# Reading a helical minibinder's interface on a DUF2815 family protein

The target is a DUF2815 family protein, a member of a family named as a domain of unknown function, and the sequence here may be only one domain of it. The binder is an 85-residue helical minibinder.

Target sequence: MKQFSGFEAKKSAGARELLPAGGYVAKILNAEEVSYDWGNVLLISFDILEGQYKDFFAKDYKEQDREDKKWRGTYRLSEPKDDGSEKDGWTKRAFGNAVWSIEASNPGYHWDWDETKLKGKLVGVLFRNREWEMNGNTGWTTECCALTDVDDIRQGKYRQPKDKPLKVTSAAENSFAQINEDSGELPF

Starting binder: MESLRERRLRIYREYMIGFLIYVGGNYMNFLAGKGKEVVESYISELEKEDPEAAEFFRENFDFFYEAAKKFIFREQKEDAEYFLN

Computed backbone of the complex, before any changes:
């Protein structure tokens, strides 16, 4: 094969290092309520506190070659609507587990509905693999999908969350059937 | 002869699965508050291949956006089930 000019074996500008799927001890840097058009979340920002990947997100942030840098150590915890729906049950359950994880990780701390007090608190963070698709391209990334007790992380006593590949036809079919049942009369 | 309603239902059945798969592949953008942009992006791609279907999606945008939200956020239920086990 003939060598071409300008060759350099390097990682492309679009490929970034990812925090591998697994459990990590993290320190909360900020927590704030964010309103999206689909709902409200408690946006928890953090960095990795200890181990091989200490300060991973600070390093990731500094290495971004863009003007609009993004802090990628985040967990979006959906706020329950408190409306008595079925969705209400599982959003309350997830919120309760997140709060429990933070309380368990910080002896003497008690959740009092003031998210500004989360700054500086420790928590275990669980990262999973997620497949994405954009404009005909696919790839894998990692994301924080759950919180847990820091002691569970340090002892290796946690269950790794399942990978999230692209939704398959059967998953879309099940959701389609549910949408038809929930909507009753279609608007067309 | 196919009525207008029959044509709309045929388009709905033909494209809904592909739409939901597309939305799921854009999960992170959806969760980051760009959910309507994800739906608009699908419509723009669909318009290149089937302008009538794209117009149908556009005319019923709120329905499809609500459907996308339901599809995306069933993972919240799955994530909550993690805590039960």
């Amino acid at each position: 094969m003939k060598q071409f000019s300008g060759f350099e074996a390097k990682k492309s500008a679009g490929a970034r290092e990812l925090l591998p799927a697994g459990g990590y001890v993290a320190k909360i840097l900020n927590a704030e309520e964010v309103s999206y058009d689909w709902g409200n979340v408690l946006l928890i920002s953090f960095d990795i506190l200890e181990g091989q990947y200490k300060d991973f997100f600070a390093k990731d942030y500094k290495e971004q070659d863009r003007e609009d840098k993004k802090w990628r150590g985040t967990y979006r915890l959906s706020e329950p609507k408190d409306d008595g729906s079925e969705k209400d049950g599982w959003t309350k359950r997830a919120f309760g587990n997140a709060v429990w994880s933070i309380e368990a990780s910080n002896p003497g701390y008690h959740w009092d509905w003031d998210e500004t007090k989360l700054k500086g608190k420790l928590v275990g963070v669980l990262f999973r693999n997620r497949e994405w698709e954009m404009n005909g391209n696919t790839g894998w990334t990692t994301e924080c999908c759950a919180l847990t007790d820091v002691d569970d992380i340090r002892q290796g006593k946690y269950r790794q969350p399942k990978d999230k590949p692209l939704k398959v036809t059967s998953a879309a079919e099940n959701s389609f059937a549910q949408i038809n049942e929930d909507s009753g009369e279609l608007p067309f | 002869m196919e009525s207008l309603r029959e044509r709309r239902l045929r388009i709905y059945r033909e494209y809904m699965i592909g739409f939901l798969i597309y939305v799921g592949g854009n999960y992170m953008n959806f969760l980051a508050g760009k959910g309507k942009e994800v739906v608009e992006s699908y419509i723009s791609e669909l318009e290149k291949e089937d302008p009538e279907a794209a117009e149908f999606f556009r005319e019923n945008f709120d329905f499809f956006y609500e459907a996308a939200k339901k599809f995306i956020f069933r993972e919240q239920k799955e994530d909550a089930e993690y805590f039960l086990n």

The site mixes several kinds of surface. Target strands supply Arg128, Arg130, Glu133 and Glu143, so positive and negative charges sit close together. Lys164 and Lys167 add more positive charge from a loop. Trp38 and Trp90 offer broad aromatic faces, and the tail around Leu186, Pro187 and Phe188 is mostly greasy. The binder covers all this with helix 1 and helix 3.

Structures and binding effects alike are computed, not measured: plausible, but still only predictions.

Each design below carries one mutation or a small set, and is compared with the incumbent, the best design up to that point.

## The Glu143 edge and the Arg128 strand

The first design carries p.Met28Asp, in helix 1. The mutation is predicted to be harmless, leaving binding about level, and the incumbent stays. Met28 packs against the target's Arg130 and Thr141. Asp28 instead brings a negative charge close to the target's Glu143, also negative. That repulsion probably offsets whatever the polar side chain gains near Arg130.

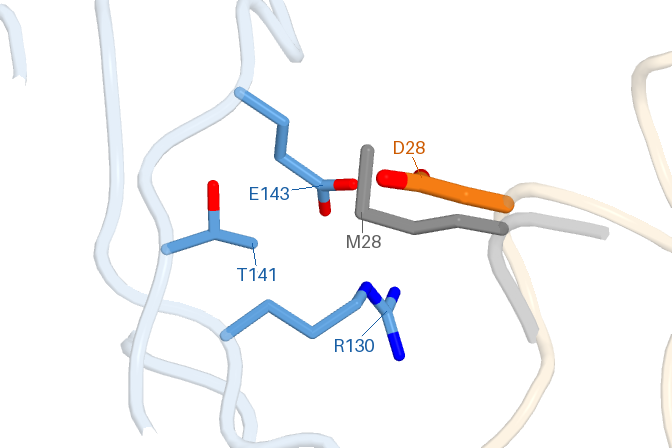
Close-up of p.Met28Asp, with the old side chain in gray, the new one in orange and the target's Arg130, Thr141 and Glu143 in blue. Here and below, any dashes link polar atoms that lie close in one sampled model; only those that persist from model to model count as bonds in the text.

Next comes p.Asp79Arg, in helix 3. It is predicted to weaken binding, so Asp79 is kept. In the incumbent, Asp79 forms a salt bridge with the target's Arg128. The model finds no settled position for Arg79. The likely cost is the loss of the negative charge that pairs with Arg128.

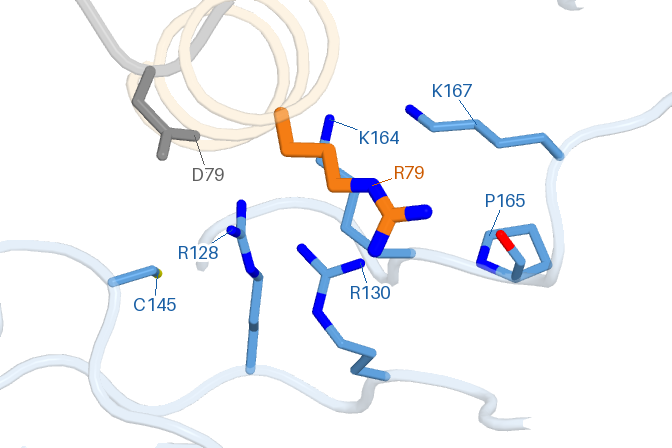
Close-up of p.Asp79Arg, laid onto the earlier design's pose, near the target's Arg128, Arg130 and Lys164.

Position 28 returns with p.Met28Asn. The modelled interface improves greatly, and this design becomes the incumbent. Where Met28 packs on the target's Arg130 and Thr141, Asn28 hydrogen-bonds to Glu143. Asn is polar but uncharged, so it can plausibly meet that acid without the repulsion Asp brings. Other contacts shift too: the binder's Tyr22 now reaches the target's Glu133, Met134 and the backbone of Asn135, while Lys69 loses its packing on Trp38.

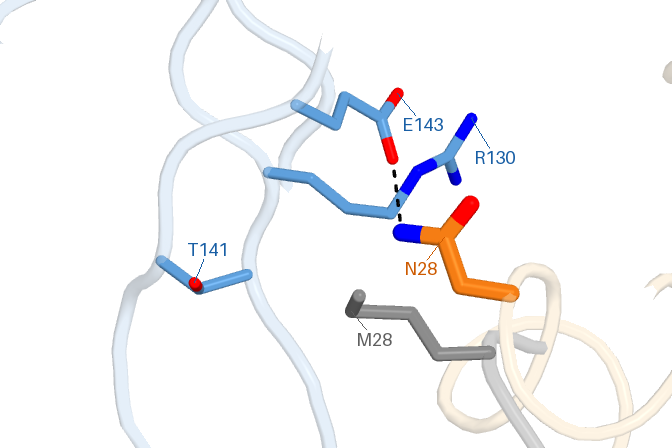
Close-up of p.Met28Asn beside the target's Arg130, Thr141 and Glu143.

## The Phe188 tail and the Arg130 face

In p.Arg5Ala, the mutation falls near the start of helix 1. It is predicted to be harmless, with no clear change in binding, and Arg5 remains in the incumbent. Arg5 hydrogen-bonds to the backbone of the target's Phe188, whereas Ala5 has no lasting contact. That single bond apparently contributes little to the prediction.

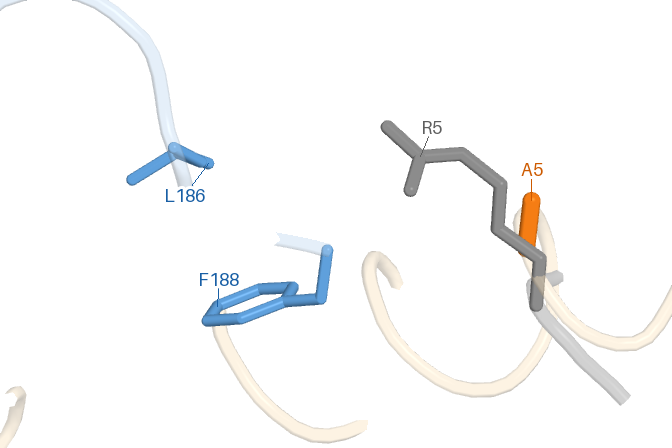
Close-up of p.Arg5Ala near the target's Leu186 and Phe188.

The design with p.Tyr27Glu, also in helix 1, is predicted to impair binding severely. Tyr27 therefore stays. Its ring packs on the target's Arg130, and the model cannot place Glu27 with any certainty. An acid might look like a natural partner for Arg130, but here its charge does not seem to replace the broad aromatic contact.

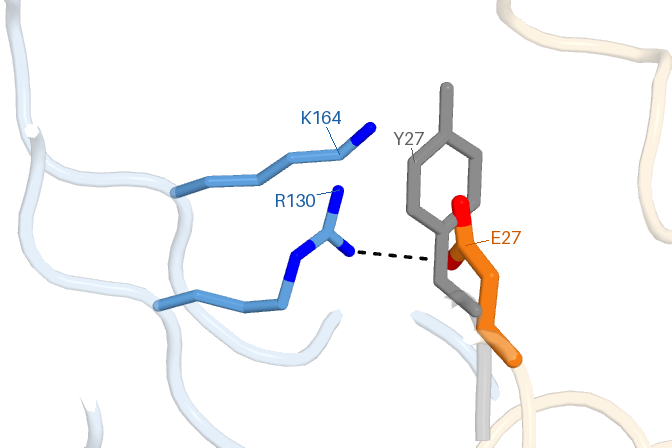
Close-up of p.Tyr27Glu near the target's Arg130 and Lys164.

## The Lys167 loop and the Lys87 helix

Two helix 1 mutations arrive together in p.Arg8Gly/Ile21Glu. The pair is predicted to strengthen binding, and both are carried forward. Arg8 has no stable target contact beforehand, and Gly8 only grazes the target's Phe188. Ile21 packs on the target's Ala172, while Glu21 lies against Lys167. Opposite charges make that second change a reasonable source of the gain, but the two mutations are never tested apart, so neither can claim it.

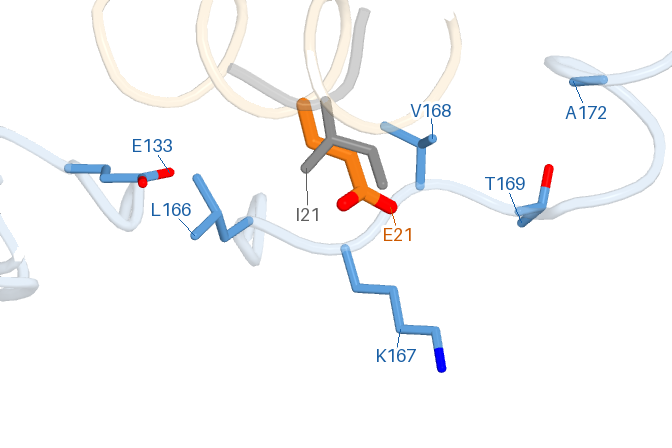
Close-up of p.Ile21Glu, with the target's Lys167, Val168 and Ala172 among the residues drawn.

With p.Phe73Glu, attention moves to helix 3. The mutation is predicted to improve binding, and Glu73 joins the incumbent. Phe73 packs on the target's Lys87 and Trp90. Glu73 gives up Trp90 but keeps its contact with Lys87 and adds a salt bridge to it. Pairing with that positive charge is the likely benefit.

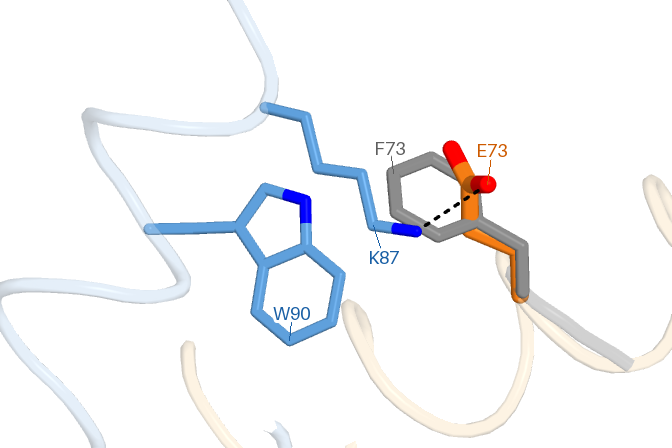
Close-up of p.Phe73Glu beside the target's Lys87 and Trp90.

## The Arg130–Lys164 patch and the Glu133 strand

The next design, p.Asn60Gln/Glu75Arg, alters two positions in helix 3. It is predicted to be very harmful, and neither mutation is kept. Asn60 packs on the target's Pro187; Glu75 forms salt bridges with Arg130 and Lys164. Neither new side chain gets a reliable position in the model. Placing Arg75 among positive target residues is the more obvious liability, but the design does not show how much each mutation costs.

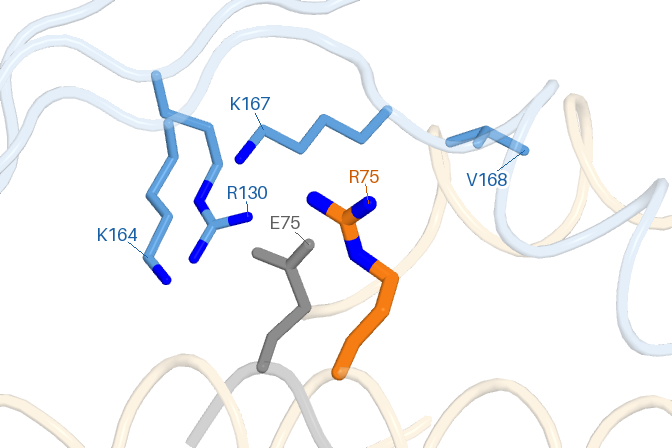
Close-up of p.Glu75Arg near the target's Arg130, Lys164, Lys167 and Val168.

A small change follows in helix 1: p.Gly25Ser. The modelled interface deteriorates sharply, and Gly25 stays. Gly25 and the target's Glu133 share a backbone-to-backbone hydrogen bond. Ser25 loses it and packs on Trp132 instead. The neighboring Asn26 also loses its hydrogen bond to the backbone of Glu133, and Tyr22 loses its packing there. Even a small side chain may be too bulky for such close contact.

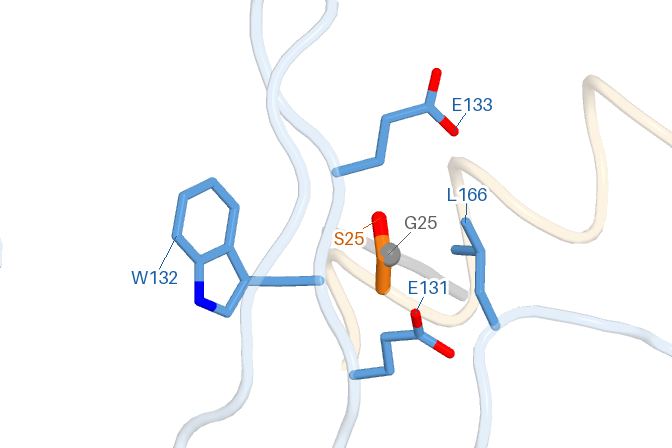
Close-up of p.Gly25Ser at the target's Glu131, Trp132, Glu133 and Leu166.

## The helix 1 center, the Trp90 face and Pro187

In p.Ile17Gly, a greasy side chain in helix 1 is removed. Binding is predicted to weaken, and the incumbent keeps Ile17. The contacts at this position do not explain why: Ile17 has no steady target contact at this stage, and Gly17 just brushes the target's Glu173. Elsewhere, Arg5 loses its hydrogen bond to the backbone of Glu181, and Phe30 loses its packing on Trp38.

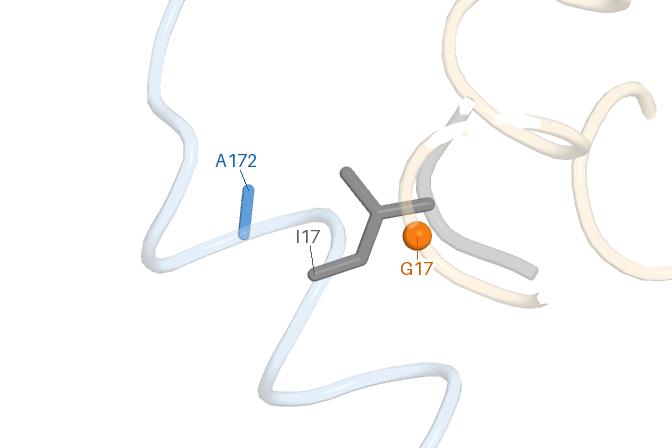
Close-up of p.Ile17Gly near the target's Ala172.

Helix 3 then takes p.Gln76Glu, a swap of similar size that adds a negative charge. It is predicted to be harmful, so Gln76 is retained. The direct contacts would suggest otherwise, since Glu76 still packs on the target's Trp90 and gains a hydrogen bond to Ser78. The binder's Leu31 does lose a backbone hydrogen bond to Trp38, but the contacts offer no firm explanation.

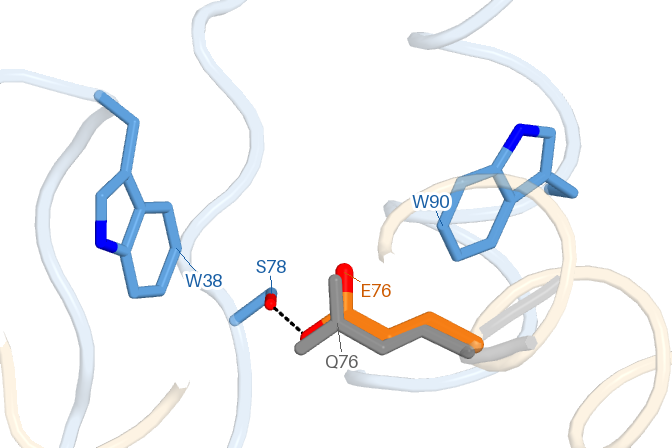
Close-up of p.Gln76Glu near the target's Trp38, Ser78 and Trp90.

Position 60, in helix 3, is tested alone in p.Asn60Tyr. The mutation is predicted to be harmless, with binding essentially unchanged, and the incumbent stands. Asn60 packs on the target's Pro187, and Tyr60 covers both Pro187 and Phe188. The larger aromatic surface seems to bring no net advantage, perhaps because Leu31 loses its backbone hydrogen bond to the target's Arg76.

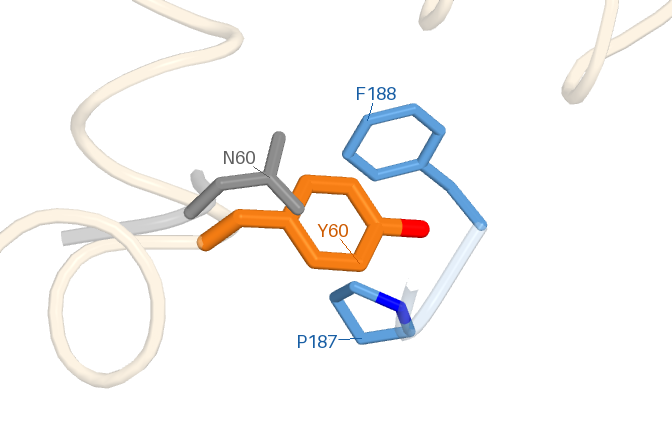
Close-up of p.Asn60Tyr against the target's Pro187 and Phe188.

## Arg128, the tail, Lys87 and Trp90 revisited

Position 79 comes up again as p.Asp79Ile. This mutation is predicted to weaken binding drastically, and Asp79 stays. Its salt bridge with the target's Arg128 goes, and Ile79 has no dependable placement. Like Arg79, Ile79 lacks the negative charge that suits Arg128. The contacts do not show why Ile fares worse than Arg.

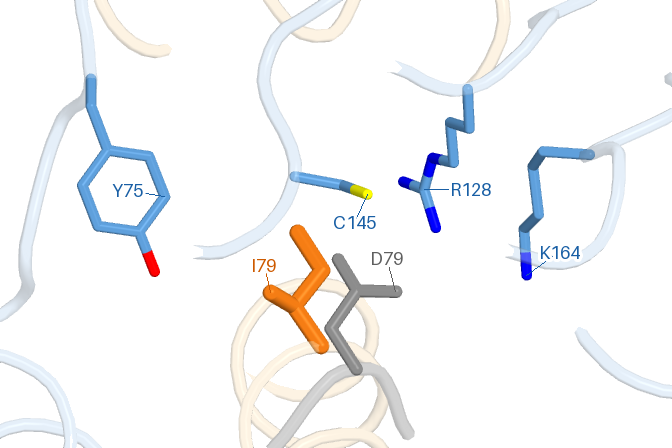
Close-up of p.Asp79Ile near the target's Tyr75, Arg128, Cys145 and Lys164.

The paired design p.Tyr12Leu/Gly25Ser returns to helix 1. It is predicted to impair binding heavily, and the incumbent is unchanged. Tyr12 packs on the target's Ile179 and Phe188, while Leu12 packs on Leu186 and Phe188. At position 25, the backbone hydrogen bond to Glu133 is lost once more. Because p.Gly25Ser alone has a similarly large predicted cost, it may account for much of this result, and the effect of p.Tyr12Leu remains unknown.

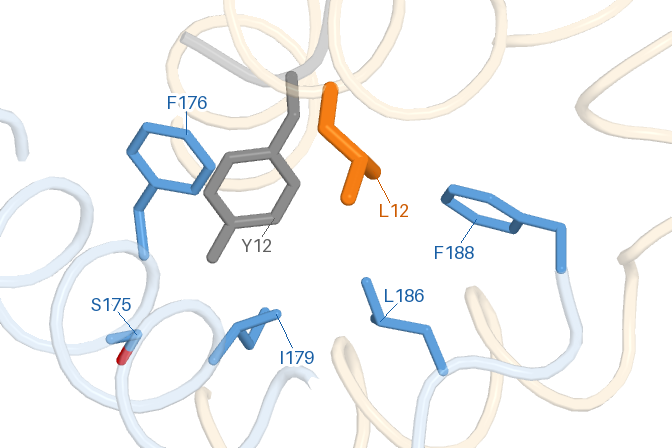
Close-up of p.Tyr12Leu near the target's Ile179, Leu186 and Phe188.

In p.Glu73Met, a greasy side chain goes back into position 73 of helix 3. The modelled interface deteriorates, and Glu73 is kept. Met73 packs on the target's Trp38 but gives up both the packing and the salt bridge with Lys87. As with Phe73, what is missing is a negative charge for Lys87, which probably matters more than the greasy contact gained.

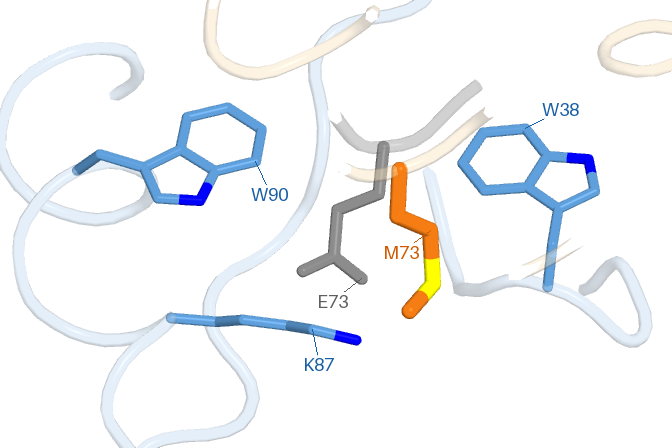
Close-up of p.Glu73Met near the target's Trp38, Lys87 and Trp90.

Further along helix 3 comes p.Lys77Pro. It is predicted to be extremely harmful, and Lys77 remains. Lys77 packs on the target's Trp90, while Pro77 has no trustworthy position in the model. Proline fits poorly within a helix, so the damage probably extends beyond that one contact.

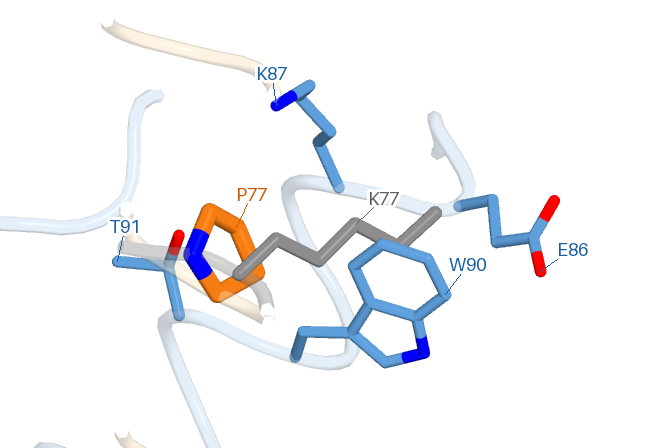
Close-up of p.Lys77Pro near the target's Glu86, Lys87, Trp90 and Thr91.

## The complete interface

The overall best design is the one carrying p.Arg8Gly/Ile21Glu/Met28Asn/Phe73Glu. It is predicted to bind far better than the starting design, and the model is confident in its interface.

Final binder: MESLRERGLRIYREYMIGFLEYVGGNYNNFLAGKGKEVVESYISELEKEDPEAAEFFRENFDFFYEAAKKFIEREQKEDAEYFLN

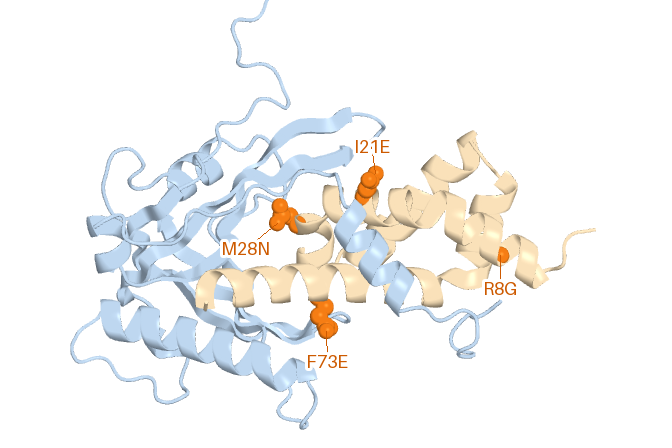
The whole final complex, with the target in pale blue, the binder in pale orange and the side chains that differ from the start as orange spheres.

## What this target wants from a binder

The predictions favor matching each part of the site with its own chemistry. Against Glu143, position 28 does best with a neutral, hydrogen-bonding Asn; greasy Met and acidic Asp both rank lower. Against the positive residues, acids look right: Asp79 for Arg128 and Glu73 for Lys87. Glu75 appears to play the same role for Arg130 and Lys164, though its only test also changes position 60. Glu21 near Lys167 fits the pattern, but it arrives together with Gly8.

Shape matters as well. Position 25 favors Gly, which lets the backbones meet at Glu133, and position 27 favors an aromatic Tyr over Glu on Arg130. Around Trp90, the predictions favor keeping neutral Gln76 and avoiding proline at position 77. Ile17 is preferred to Gly, for reasons the contacts leave open.

Some positions look forgiving. Arg5 can become Ala and Asn60 can become Tyr with little predicted change, while Tyr12 has no clean test. Phe63, Tyr65, Tyr82, Phe83 and Leu84 also make modelled contacts in the final design, but none is mutated here, so their importance remains an open question.

The main things to avoid are losing an acid that faces Arg128 or Lys87, placing an acid beside Glu143, and crowding the close backbone contact at Glu133.